# Reading an antibody's interface with a multi-ubiquitin domain protein

The target is a multi-ubiquitin domain-containing protein from Pseudomonadota, possibly a single domain of it: MTNAAQHATKIVLNLDEIEVHQEKLTYAQLVHLAYPQDPPADTSDFIYTITITYPDGESLSLARGDKPVPVKEGMVCHVRKTGRS

The starting antibody Fv is: VH: EVQLQESGPSLVKPSQTLSLTCSVTGDSVDESLWSWIRKFPGNKLEYMGYIIKSGTAYYHPSLKSRISITRDTSKNQYYLQLNSVTTEDTATYYCARIALPYWGQGTSVTVSS VL: DIVLTQSPATLSVTPGDSVSLSCRASQSIDDILHWYQQKSHESPRLLIKYASERLSGIPSRFSGSGSGTDFTLSINSVETEDFGMYFCQQTFSARTTFGGGTKLEIK

The target site spans strands and loops. The heavy chain faces K10, E17, E19, P55 and E73, the light chain faces T51, T53, H78 and R80, and both meet around L15. Numbering is sequential along each chain.

Nothing here has been made or tested; all structures and binding effects are computed. Each variant is compared with the baseline, the best design so far.

## CDR-H3 and the light-chain loops

Problem: Would heavy-chain A99→R tighten or loosen the grip on the target?

Solution: Loosen it, the prediction says. A99 fits against the target's D16 and E17, whereas arginine only grazes L15 and D16. Heavy-chain L33 and L100 also lose backbone hydrogen bonds. Acidic neighbours might seem to invite arginine, but there is probably too little room.

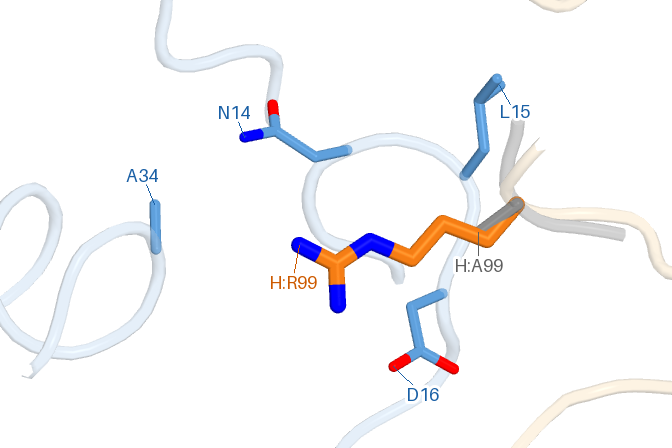
Heavy-chain A99→R near target N14, L15 and D16, with the old binder laid onto the new pose: old side chain gray, new one orange, target residues blue. In every panel, a dashed line is a polar contact in that particular model; the text follows the consensus of the predictions, so the two can differ.

Problem: Does the light-chain Y50→G variant gain or lose affinity?

Solution: It is predicted to lose affinity. The tyrosine rests against the target's N14, L15, H78 and R80 and hydrogen-bonds to H78. Glycine has no side chain to do this, though the variant's placement is too uncertain to read its contacts.

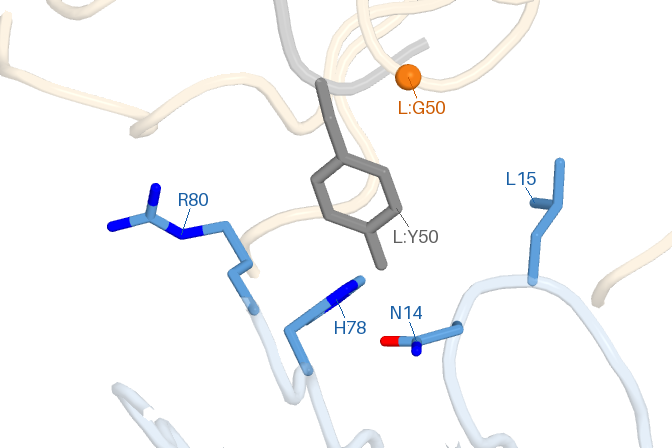
Light-chain Y50→G beside target N14, L15, H78 and R80.

Problem: How should light-chain A94→Y rank against the baseline?

Solution: About level in predicted binding. Alanine skims the target's T53, Y54 and G57, while tyrosine settles against T53 and G57. However, light-chain F92 loses its backbone hydrogen bond to T53, which may cancel the benefit.

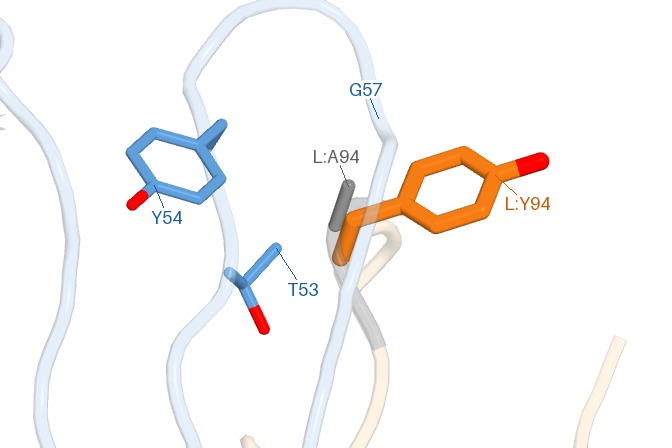
Light-chain A94→Y beside target T53, Y54 and G57.

Problem: What does heavy-chain L100→Y do to the strength of the complex?

Solution: Nothing notable is predicted. Leucine's backbone hydrogen-bonds to that of target L15, which tyrosine merely brushes. Light-chain F92 also loses its bond to T53, while heavy-chain Y50 gains packing against target P55, perhaps compensating.

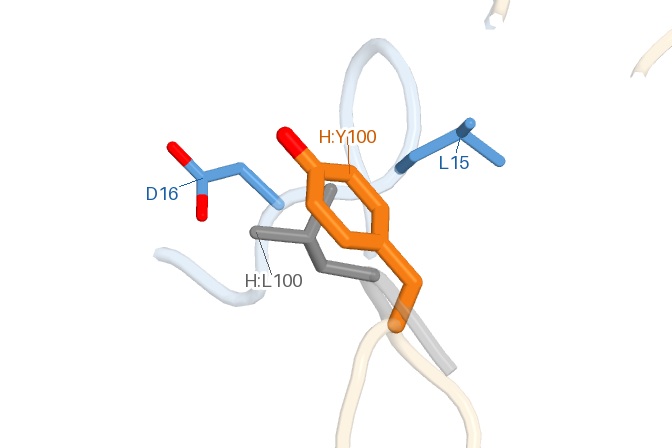
Heavy-chain L100→Y beside target L15 and D16.

## CDR-H2 and CDR-L3

Problem: Would heavy-chain S54→N tighten or loosen the grip?

Solution: Neither, likely, according to the model. Asparagine keeps the backbone hydrogen bond to target E73 but drops serine's additional hydrogen bond, which therefore seems to contribute little.

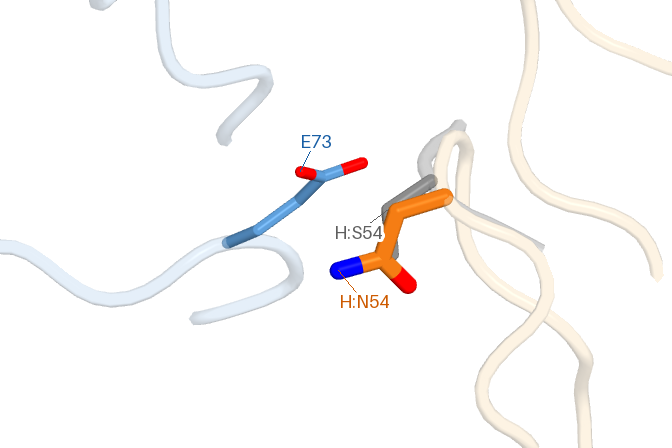
Heavy-chain S54→N beside target E73.

Problem: Does light-chain S93→L gain or lose affinity?

Solution: Neither; computed affinity is about unchanged. Both residues make only glancing contact with target T53. A hydrophobic side chain generally helps when it is buried, and this one apparently finds nothing to fill.

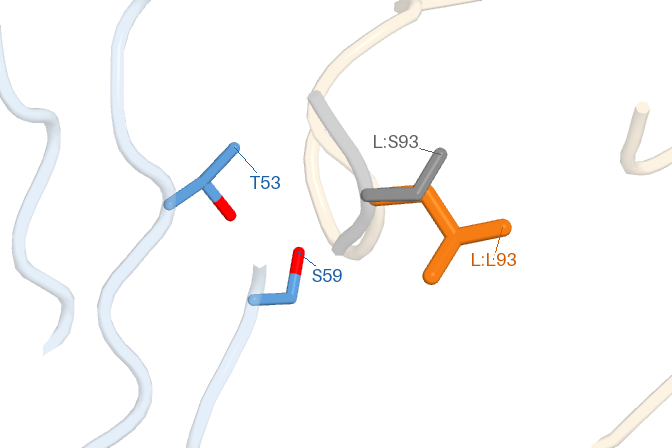
Light-chain S93→L near target T53 and S59.

Problem: Where should heavy-chain S54→R rank against the baseline?

Solution: Above it in predicted binding. Arginine keeps the backbone hydrogen bond to target E73 and trades serine's other hydrogen bond for packing and a salt bridge. Its length and positive charge plausibly suit this glutamate. The variant becomes the baseline.

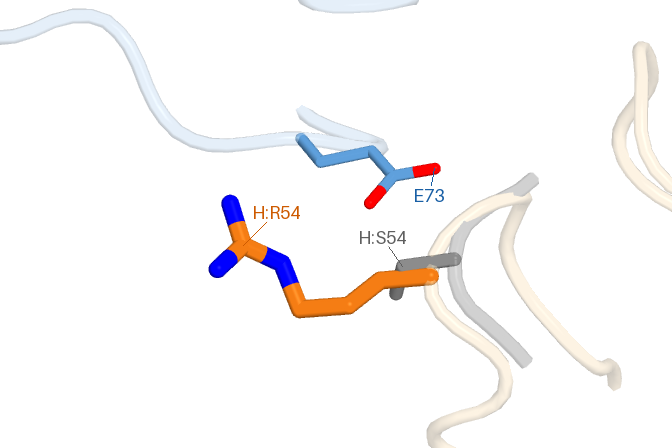
Heavy-chain S54→R beside target E73.

## The light chain around target L15

Problem: What does light-chain Y50→W do to the strength of the complex?

Solution: It weakens it greatly in the model. Tryptophan still meets the target's N14 and R80, but gives up L15 and H78, hydrogen bond included. Heavy-chain K53 gains packing against target E73, evidently too little to compensate. Tyrosine's particular shape and hydroxyl seem to matter beyond being aromatic.

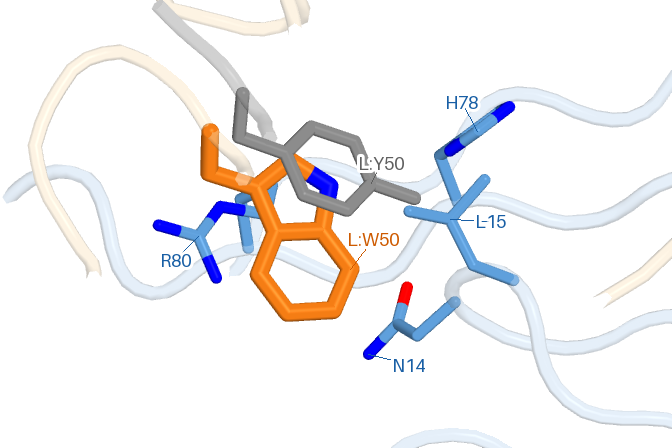
Light-chain Y50→W beside target N14, L15, H78 and R80.

Problem: Would light-chain H34→I tighten or loosen the grip?

Solution: It is predicted to loosen it considerably. Both side chains lie against target L15, and heavy-chain L100 even gains packing there, so the contacts do not explain the loss. Histidine may support the surrounding loops in a way that branched isoleucine cannot.

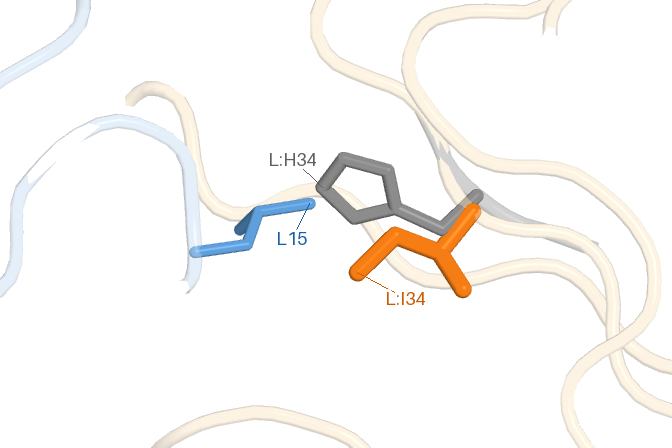
Light-chain H34→I beside target L15.

## CDR-H1 and CDR-H2

Problem: Does heavy-chain L33→F gain or lose affinity?

Solution: It gains predicted affinity. In the baseline, leucine packs against target E17 and bonds to it through the backbone. Phenylalanine keeps both interactions and also reaches K10, I11, V12, E73 and G74, while light-chain D31 gains packing against target R80. The broad ring probably fills space that leucine leaves open. This mutation joins R54 in the baseline.

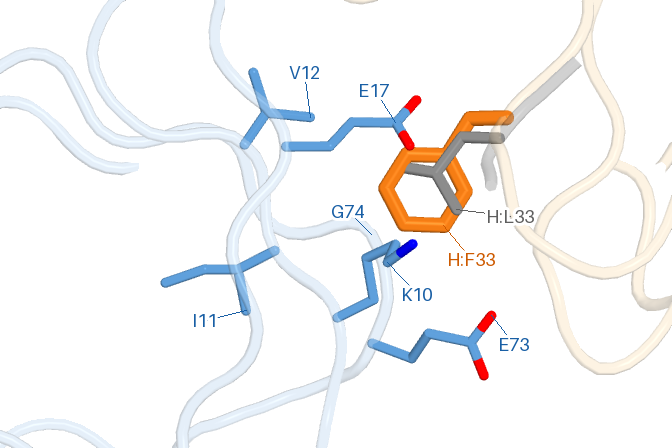
Heavy-chain L33→F among target K10, I11, V12, E17, E73 and G74.

Problem: How should heavy-chain I52→T rank against the baseline?

Solution: Far below it in predicted binding. Isoleucine leans on target E73, whereas threonine meets D16 instead. Heavy-chain F33 loses its packing against E17, heavy-chain A99 loses D16, and heavy-chain K53 loses its salt bridge to E19. The smaller, polar residue appears to let the whole arrangement shift.

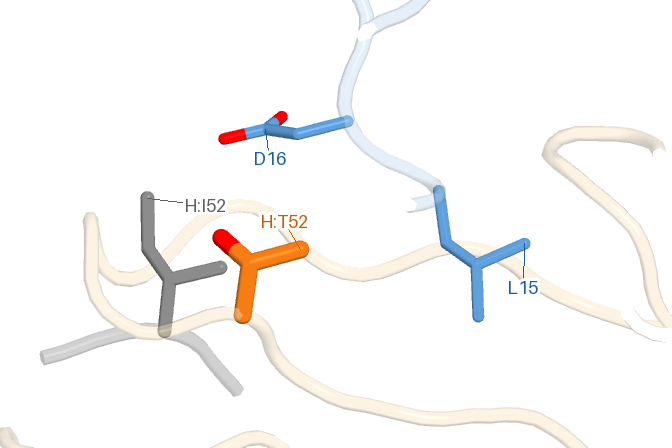
Heavy-chain I52→T near target L15 and D16, with the old binder laid onto the new pose.

Problem: What does heavy-chain K53→P do to the strength of the complex?

Solution: It is expected to weaken it. Lysine makes a salt bridge to target E19 and a backbone hydrogen bond to E73. Proline, lacking both charge and backbone NH, only packs against K10 and E73. Heavy-chain E31 no longer sits near the like-charged E19, but that relief seems insufficient.

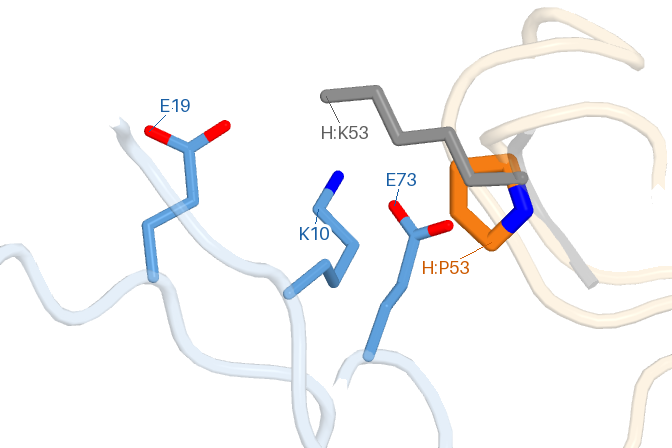
Heavy-chain K53→P beside target K10, E19 and E73.

## Near target T51, E73 and H78

Problem: Would light-chain F92→K tighten or loosen the grip?

Solution: Neither, the model suggests. In this baseline, phenylalanine only skims the target's T51 and T53, and so does lysine. Such marginal contact probably explains why the change of chemistry hardly registers.

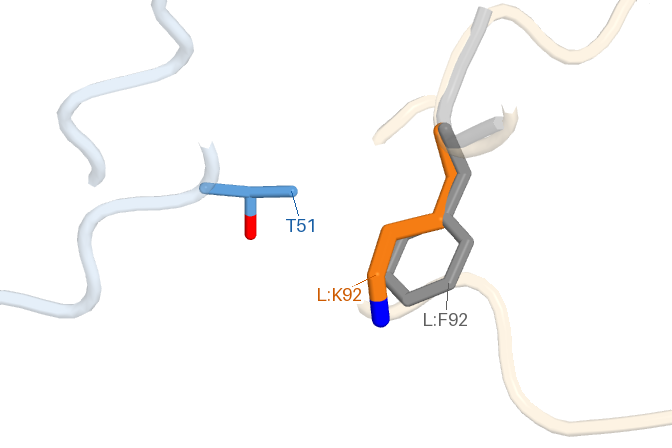
Light-chain F92→K near target T51.

Problem: Does heavy-chain R54→S gain or lose affinity?

Solution: Neither; predicted affinity stays about the same. Serine keeps the backbone bond to target E73 and replaces arginine's packing with another hydrogen bond, while light-chain F92 gains packing against T51. With F33 present, R54 shows no salt bridge, which may be why its earlier advantage fades. The baseline keeps R54.

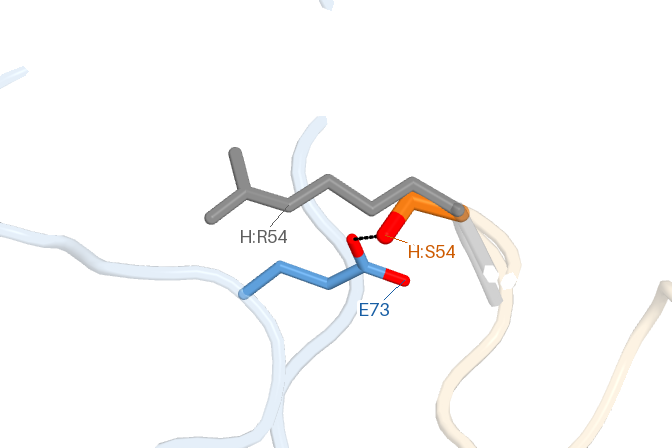
Heavy-chain R54→S beside target E73.

Problem: Where should light-chain Y50→P rank against the baseline?

Solution: Far below it in modelled binding. Of tyrosine's contacts, proline retains only packing against target H78. Light-chain H34 loses L15, light-chain E53 loses its salt bridge to R80, and heavy-chain A99 loses D16. New packing at target T51 and a salt bridge from heavy-chain E31 to K10 do not make up for this. As with glycine and tryptophan, the missing tyrosine fit is the likely cause.

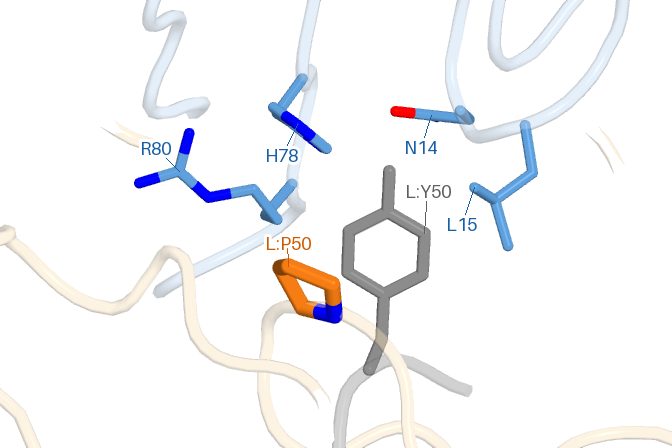
Light-chain Y50→P beside target N14, L15, H78 and R80.

## The whole interface

The best design overall carries heavy-chain S54→R and L33→F: VH: EVQLQESGPSLVKPSQTLSLTCSVTGDSVDESFWSWIRKFPGNKLEYMGYIIKRGTAYYHPSLKSRISITRDTSKNQYYLQLNSVTTEDTATYYCARIALPYWGQGTSVTVSS VL: DIVLTQSPATLSVTPGDSVSLSCRASQSIDDILHWYQQKSHESPRLLIKYASERLSGIPSRFSGSGSGTDFTLSINSVETEDFGMYFCQQTFSARTTFGGGTKLEIK

It is predicted to bind far better than the starting antibody, with moderate confidence in the modelled interface.

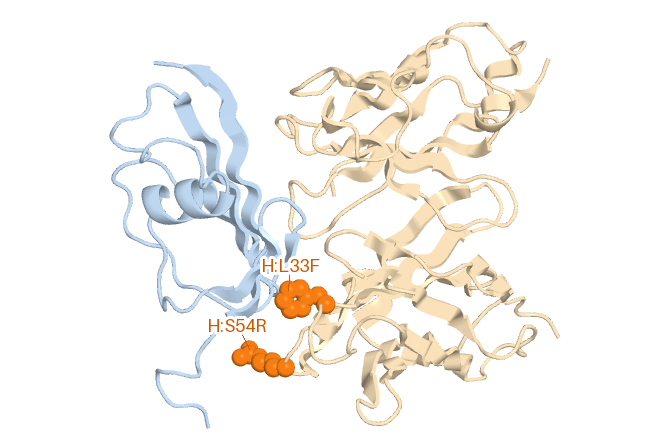
The final complex, target pale blue and binder pale orange, with side chains that differ from the start as orange spheres.

So what does this target want? On the heavy chain, the predictions favor phenylalanine at 33, spreading across the target's K10–V12, E17, E73 and G74. They favor hydrophobic I52 against E73, positive K53 toward E19, and small A99 beside D16 and E17. Position 54 keeps its backbone bond to E73 with every residue tried, and arginine's edge over serine appears only before F33 is present.

On the light chain, they favor tyrosine at 50, spanning the target's N14, L15, H78 and R80, and histidine at 34 against L15. Light-chain 92–94 and heavy-chain 100 tolerate the mutations tried, without predicted gain.

They argue against replacing light-chain Y50, putting isoleucine at light-chain 34, or placing threonine at heavy-chain 52, proline at 53 or arginine at 99.